Designing a minibinder against the amidase AmpD

The target was 1,6-anhydro-N-acetylmuramyl-L-alanine amidase AmpD, a bacterial enzyme of cell wall recycling.

Target sequence: MTAWDGAGWHRQAQRAPSPYHDERPVSTVVDLLVVHAISLPPEGFGSGDVQRFFMGTLDFSSYPYYGALRDLHVSAHFFIERDGTLWQHVGVFQRAWHAGASAWQGRPACNDYSVGVELEGSESTTFMPIQYQRLATLATDLQGLFPGMNPERMVGHSDIAPGRKWDPGPGFSWSYLAAVSKNSGTAASA

Starting design: MEEEEEFSKMTPAEILEKLKGMTLEEIIEFLRKYGLSHEQFDISDIIDLAYPKYQAAKVAGSH

Predicted complex (target, then binder):
Amino acid sequence: MTAWDGAGWHRQAQRAPSPYHDERPVSTVVDLLVVHAISLPPEGFGSGDVQRFFMGTLDFSSYPYYGALRDLHVSAHFFIERDGTLWQHVGVFQRAWHAGASAWQGRPACNDYSVGVELEGSESTTFMPIQYQRLATLATDLQGLFPGMNPERMVGHSDIAPGRKWDPGPGFSWSYLAAVSKNSGTAASA
Amino acid sequence: MEEEEEFSKMTPAEILEKLKGMTLEEIIEFLRKYGLSHEQFDISDIIDLAYPKYQAAKVAGSH
């Protein structure tokens, strides 16, 4: 049994479909993984509000500043909570609206050709080991589905939108992610 | 009309700078009227702008 169903939904993810998606451009090769960080309210981990926002069900009256989000229609493919719970909001063959104005290696519009993964976190926090473990497994599964999505095509939101975006931020360790990925592969071969 | 045309020509950085000069209430009303494109922004662009304004107003009001 593959990790994916026929519509690009991960069989291990909690499904929470977003209305905020569309079709990728015809014949687009998906070959970039963009790592983000988010929490709603800021640093209010485990609230459920990130999921509600991507699903279009957020109660904008919960906080005065949520009103600024009311007409912003965005999404990510995946969201990984502090405890490692994996949510999926958009099938990977569809375009999620996660990157905003962006470019990678001279190619604009990263939403068209990427998968977006949000890690529950903030600019001032580190990430949990289980979040790295889940991200590494997800990245491996995506590479199996999309041959062009190799480890060097994993980037931060700040890499594709420099100056505008900070995430996943200084608390995210690319070297730790690489170590977790390598140890999993090493363990498998041993 | 002219506001809509001016807004449509602005870069993401110019839009954020315009919003930065507004109060939270002004930002909310502006975005209700004009919206933002998912081609330009994501959620943290807006939260990183709006949340500090809320905190600053709340701290000032509580003293």

The 63-residue binder rested its third and fourth helices against the target's P64 to L72 stretch, with I43 reaching a hydrophobic patch around target F53. The loop between these helices made backbone hydrogen bonds to target A101, while binder D42 and D45 paired with a basic site, target R164 and K165.

All structures and effects described here were computed from models of the interface, not measured. Each design mutated the binder of the parent, meaning the best design so far, and was compared with it.

Design 1. L16->Q/E39->A changed a helix 2 leucine lying against target R164 and a loop glutamate that formed a salt bridge with target R95 and a backbone bond with A101. The modelled interface deteriorated sharply. No reliable binding arrangement emerged, so lost hydrophobic contact could not be separated from lost charge.

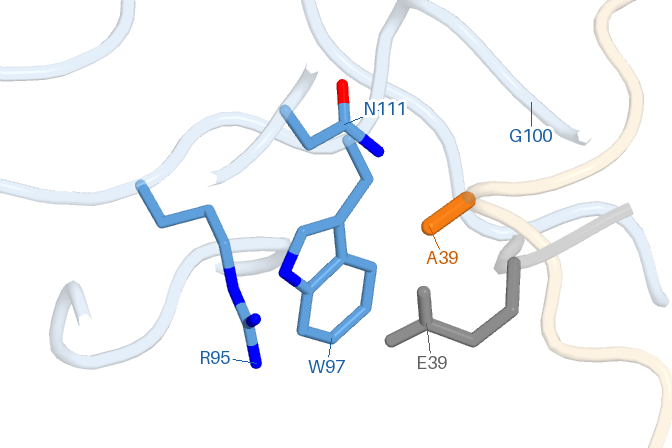
E39->A near target R95, W97, G100 and N111, with the old side chain gray, the new one orange and target residues blue. These views use one predicted model apiece and draw its polar contacts as dashes; only those that persist from model to model count as bonds in the text.

Design 2. Q40->K/I46->L altered a loop residue whose backbone bonded to target A101 and R164, and a helix 4 residue touching target A68, L69 and L72. The predicted effect was strongly negative. K40 lost the bond to R164, and L46 lost A68. Leucine branches farther from the backbone and may have fitted this surface poorly, though neither mutation was tested alone.

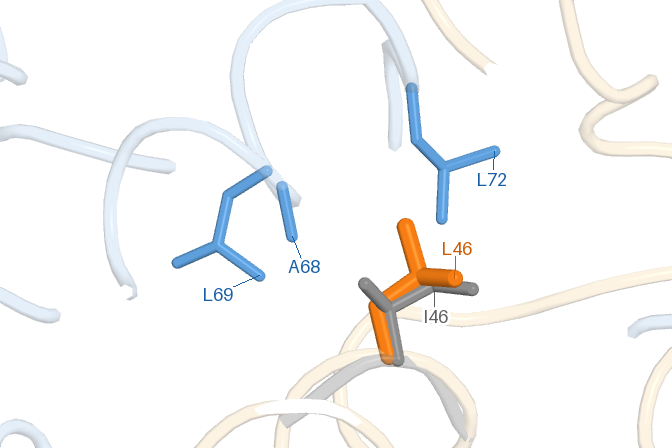
I46->L beside target A68, L69 and L72.

Design 3. E39->Y/D45->K replaced the acidic partner of target R95 and the helix 4 aspartate paired with target R164 and K165. A large deterioration followed, and the model could not place the binder with confidence. Lysine facing positive charges plausibly caused repulsion, but the bulky tyrosine may also have contributed.

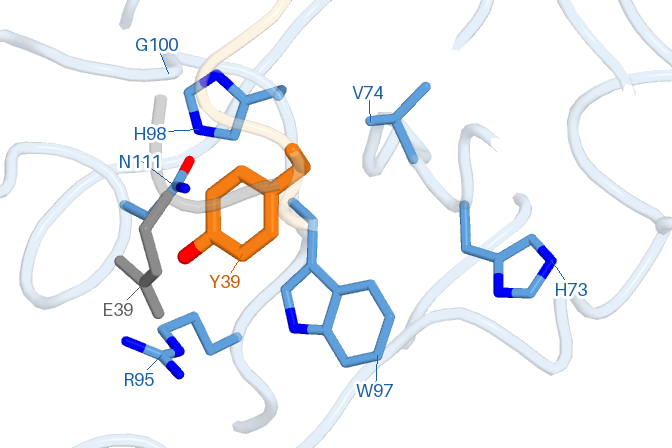
E39->Y overlaid on the parent's pose, near target R95, W97 and H98.

Design 4. D45->Y/Y51->F removed the same aspartate and the hydroxyl of a helix 4 tyrosine that contacted target P42 and Y65. The modelled interface deteriorated greatly, leaving the binder's position uncertain. Tyrosine cannot replace a salt bridge, which suggested a need for negative charge at 45, although F51 could have shared the blame.

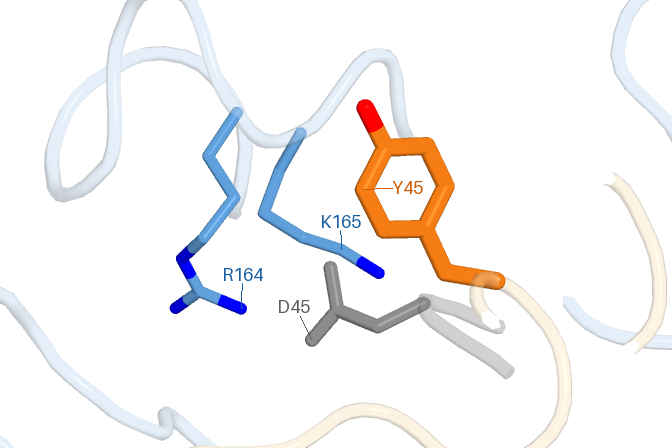
D45->Y overlaid on the parent's pose, beside target R164 and K165.

Design 5. Y51->F/Y54->R changed the helix 4 tyrosines flanking target Y65, which also touched target P42 and P64, respectively. The predicted effect was heavily negative. F51 retained only P42, and R54 found no lasting partner. Uncovering the ring of target Y65 was a likely cost.

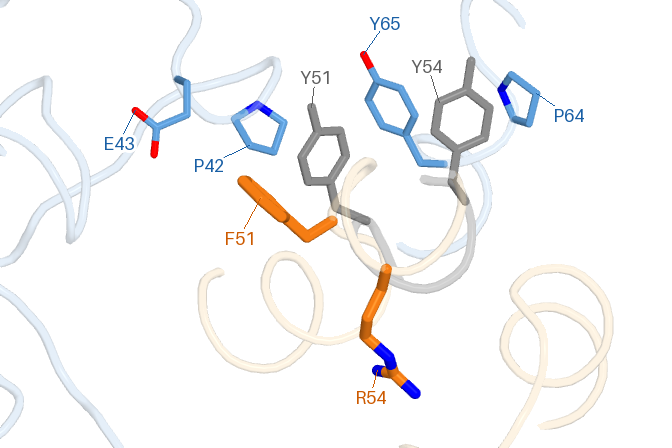
Y51->F/Y54->R near target P42, E43, P64 and Y65.

Design 6. E39->V/I43->V exchanged the partner of target R95 and shortened the helix 4 isoleucine nestled among target I38, L40, F53 and L69. The interface deteriorated severely, with no dependable model of the complex. Valine may have underfilled the hydrophobic patch, but every design that mutated E39 had also failed to settle.

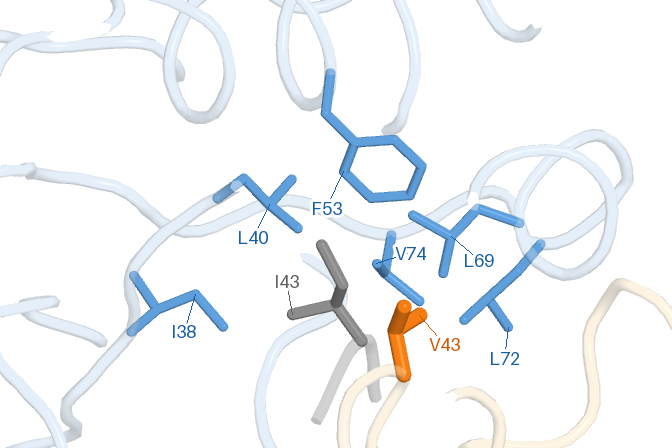
I43->V overlaid on the parent's pose, among target I38, L40, F53 and L69.

Design 7. S8->K/G35->P changed a helix 1 serine and a loop glycine, neither in steady contact with the target. The modelled interface improved, and this design became the parent. P35 now lay against target D71, while K8 stayed out of contact. Proline restricts the backbone and may have steadied the binding loop, though its contribution was not isolated.

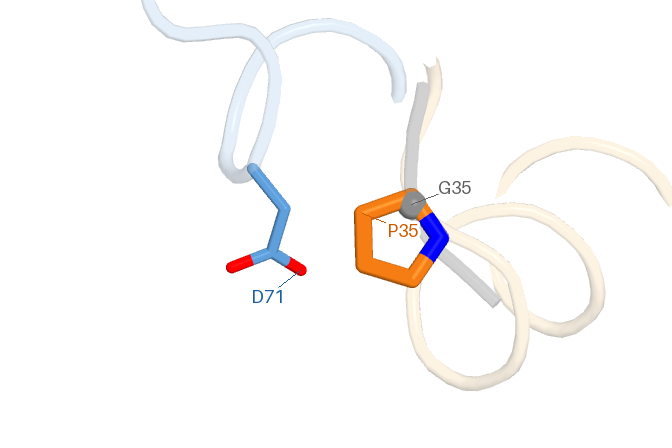
G35->P beside target D71.

Design 8. A13->T/L31->T placed threonines at a noncontacting helix 2 site and at a helix 3 site that leaned on target A68. The predicted effect was neutral, so the parent stayed. T13 touched nothing on the target and T31 only grazed A68 and D71, suggesting that the leucine's contact was dispensable.

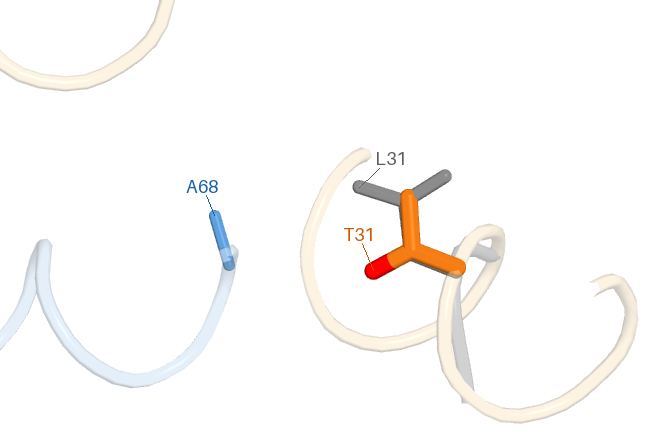
L31->T beside target A68.

Design 9. E17->A/L31->T combined the same change beside target A68 with removal of a helix 2 charge that had no steady target partner. The modelled interface was essentially unchanged. A17 made no contact and T31 again brushed target A68 and D71, supporting a peripheral role for both positions.

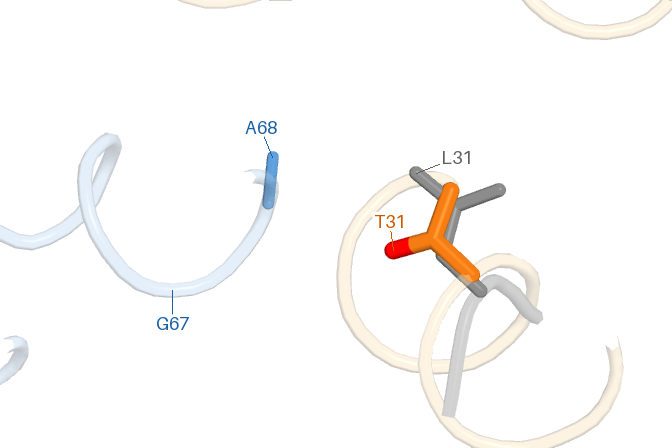
L31->T near target G67 and A68.

Design 10. I27->V/F41->T shrank a helix 3 residue that skimmed target A68 and a loop ring in faint contact with target V74, G100, A101 and R164. The prediction hardly moved. V27 lost contact, while T41 remained loosely placed. Binder E39 also lost its salt bridge to target R95, so neither that pairing nor the ring appeared essential.

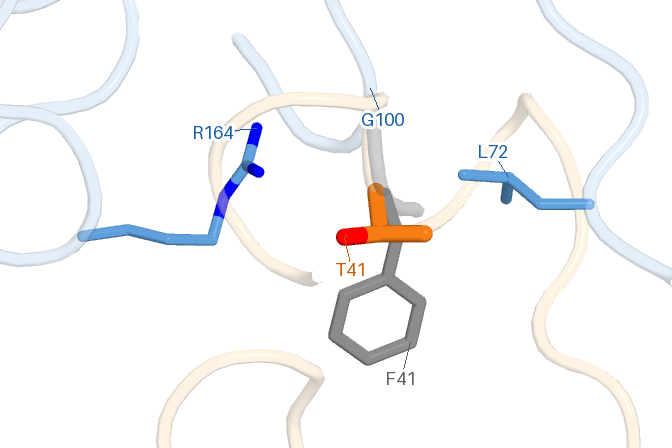
F41->T near target L72, G100 and R164.

Design 11. L24->W/I47->N enlarged a helix 3 residue touching target P64 and Y65, and made polar a helix 4 residue touching target L40, Y65 and L69. The net predicted effect was negligible. W24 covered target Y65 and A68, N47 contacted P42 and hydrogen-bonded to Y65, and binder Y51 gained a bond to target Y63. These additions may have offset the lost hydrophobic packing.

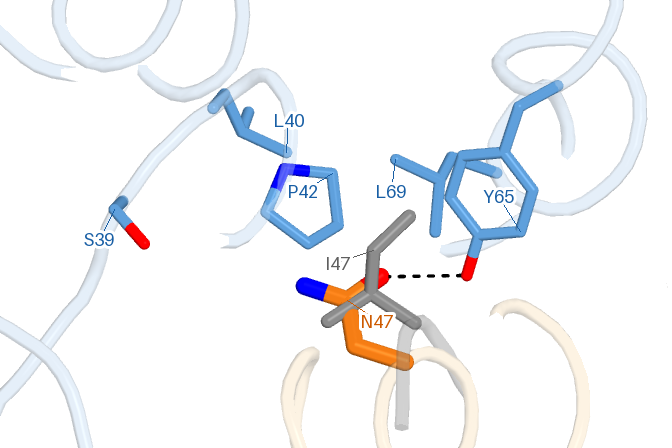
I47->N among target L40, P42, Y65 and L69.

Design 12. L31->I/F41->M swapped hydrophobic side chains beside target A68 and near target G100 and R164. The modelled interface deteriorated substantially. Both new residues made only glancing contacts, while binder P35 left target D71 and binder E39 left target R95. The loop may have shifted, but these contacts did not account well for so large an effect.

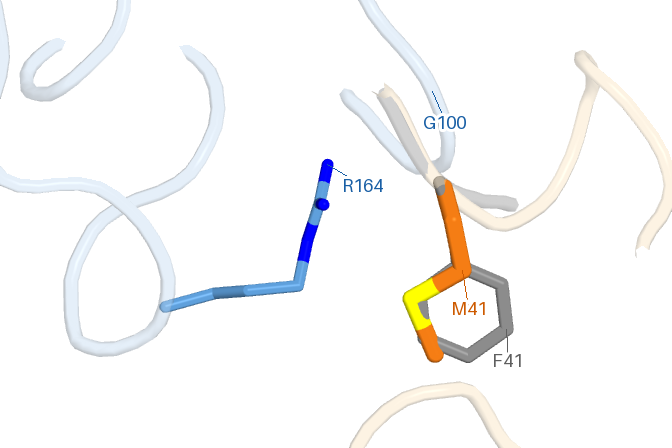
F41->M near target G100 and R164.

Design 13. E39->D/F41->N shortened the glutamate paired with target R95 and replaced the ring near target G100 with an amide. The predicted effect was strongly negative, and no convincing complex formed in the model. Keeping the charge at 39 was not enough. Aspartate and asparagine both favor particular backbone turns, so either might have reshaped the loop.

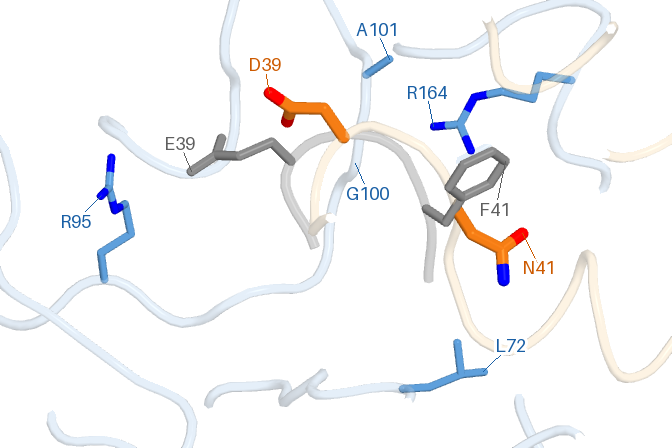
E39->D/F41->N near target R95, G100, A101 and R164.

Design 14. L24->I/I28->M altered helix 3 where it met target P64 and Y65, and G67 and A68, respectively. The interface deteriorated markedly in the model. I24 kept only Y65, M28 kept only G67, and binder P35 lost target D71. This shallow surface probably depended on side-chain shape as well as hydrophobicity.

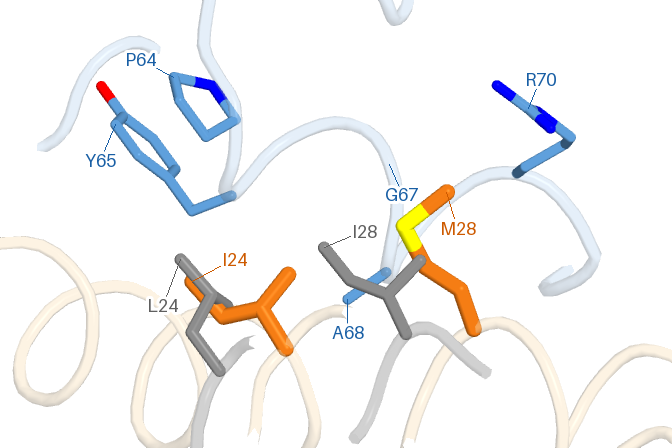
L24->I/I28->M against target P64, Y65, G67 and A68.

Design 15. F41->D/Y54->N replaced the loop ring near target V74 and G100 and the tyrosine resting on target P64 and Y65. The predicted effect was very negative, with the binder's placement unresolved. Losing Y54 echoed design 5, though an acid in the partly nonpolar surroundings of position 41 could also have been costly.

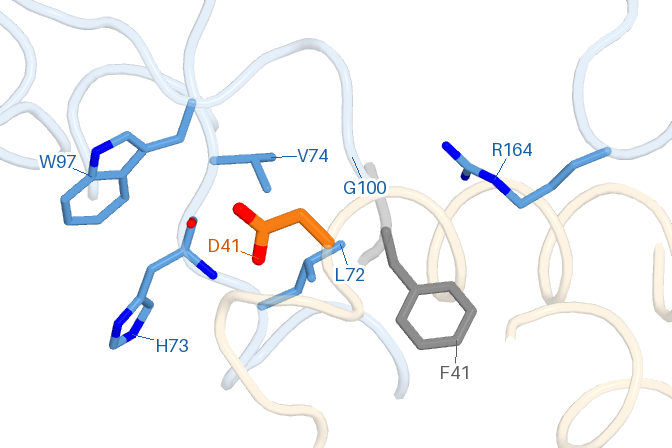
F41->D overlaid on the parent's pose, near target V74, G100 and R164.

Design 16. S44->D/I46->V changed a helix 4 serine hydrogen-bonded to target K165 and trimmed the isoleucine on target A68 and L69. The modelled interface held level. V46 kept those contacts and reached target L72. D44 formed a salt bridge with target K165 and a hydrogen bond with W166, but approached acidic D167, while binder D45 lost its bridge to K165. Gains and losses probably cancelled.

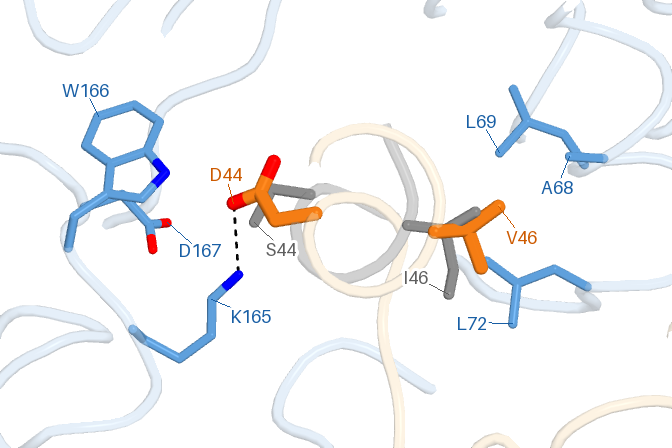
S44->D/I46->V with target A68, L69, L72, K165, W166 and D167.

Design 17. Q40->K/I43->L revisited the loop residue bonded to target A101 and R164 and the isoleucine among target I38, L40, F53 and L69. The predicted effect was positive, making this the new parent. K40 preserved the backbone bonds, and L43 traded target L40 for F54, while binder I47 shifted from target L69 to P42. Better filling of the hydrophobic patch was a plausible cause, although the mutations were not separated. Lysine's presence here also cast suspicion on I46->L in design 2.

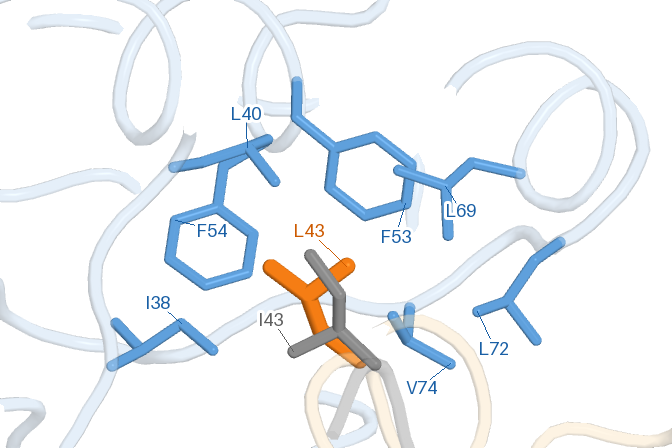
I43->L among target I38, L40, F53, F54 and L69.

Design 18. Y34->N/H63->Q changed a loop residue and the C-terminal residue, neither with a steady target partner. The modelled interface stayed about the same, and the parent was kept. The new side chains also remained clear of the target, which probably explained the indifference.

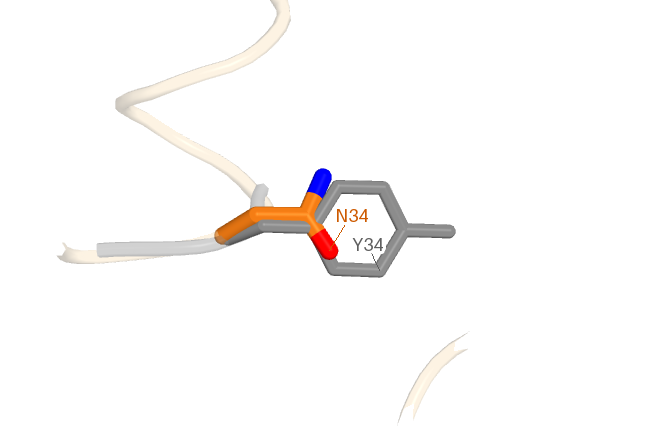
Y34->N, with no target residue close enough to be drawn.

The best overall was design 17, which carried S8->K/G35->P/Q40->K/I43->L and showed a large predicted improvement over the start, with a confidently modelled interface.

Final design: MEEEEEFKKMTPAEILEKLKGMTLEEIIEFLRKYPLSHEKFDLSDIIDLAYPKYQAAKVAGSH

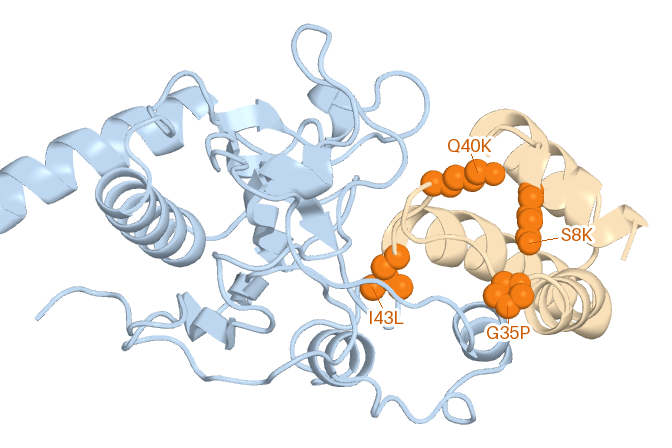
The final complex, with the target pale blue, the binder pale orange and side chains that differ from the start as orange spheres.

For this target, the predictions favor a sizeable aliphatic residue at binder position 43, with leucine reaching target F53 and F54, and a beta-branched one at 46 against target L69. They favor keeping L24, I28, Y51 and Y54 around the target's P64 to A68 stretch, and an acid at 45 facing target R164 and K165. The neighboring binder D42 and D48 also held polar contacts but were never varied. In the loop, the preferred combination is proline at 35, glutamate at 39 and a backbone that bonds to target A101.

The predictions argue against replacing E39, removing the charge at 45 or exchanging the ring at 54 for a polar side chain. Even conservative hydrophobic swaps deserve caution, although threonine was tolerated at 31 and 41. Because the mutations came in pairs, these preferences remain inferences about individual positions.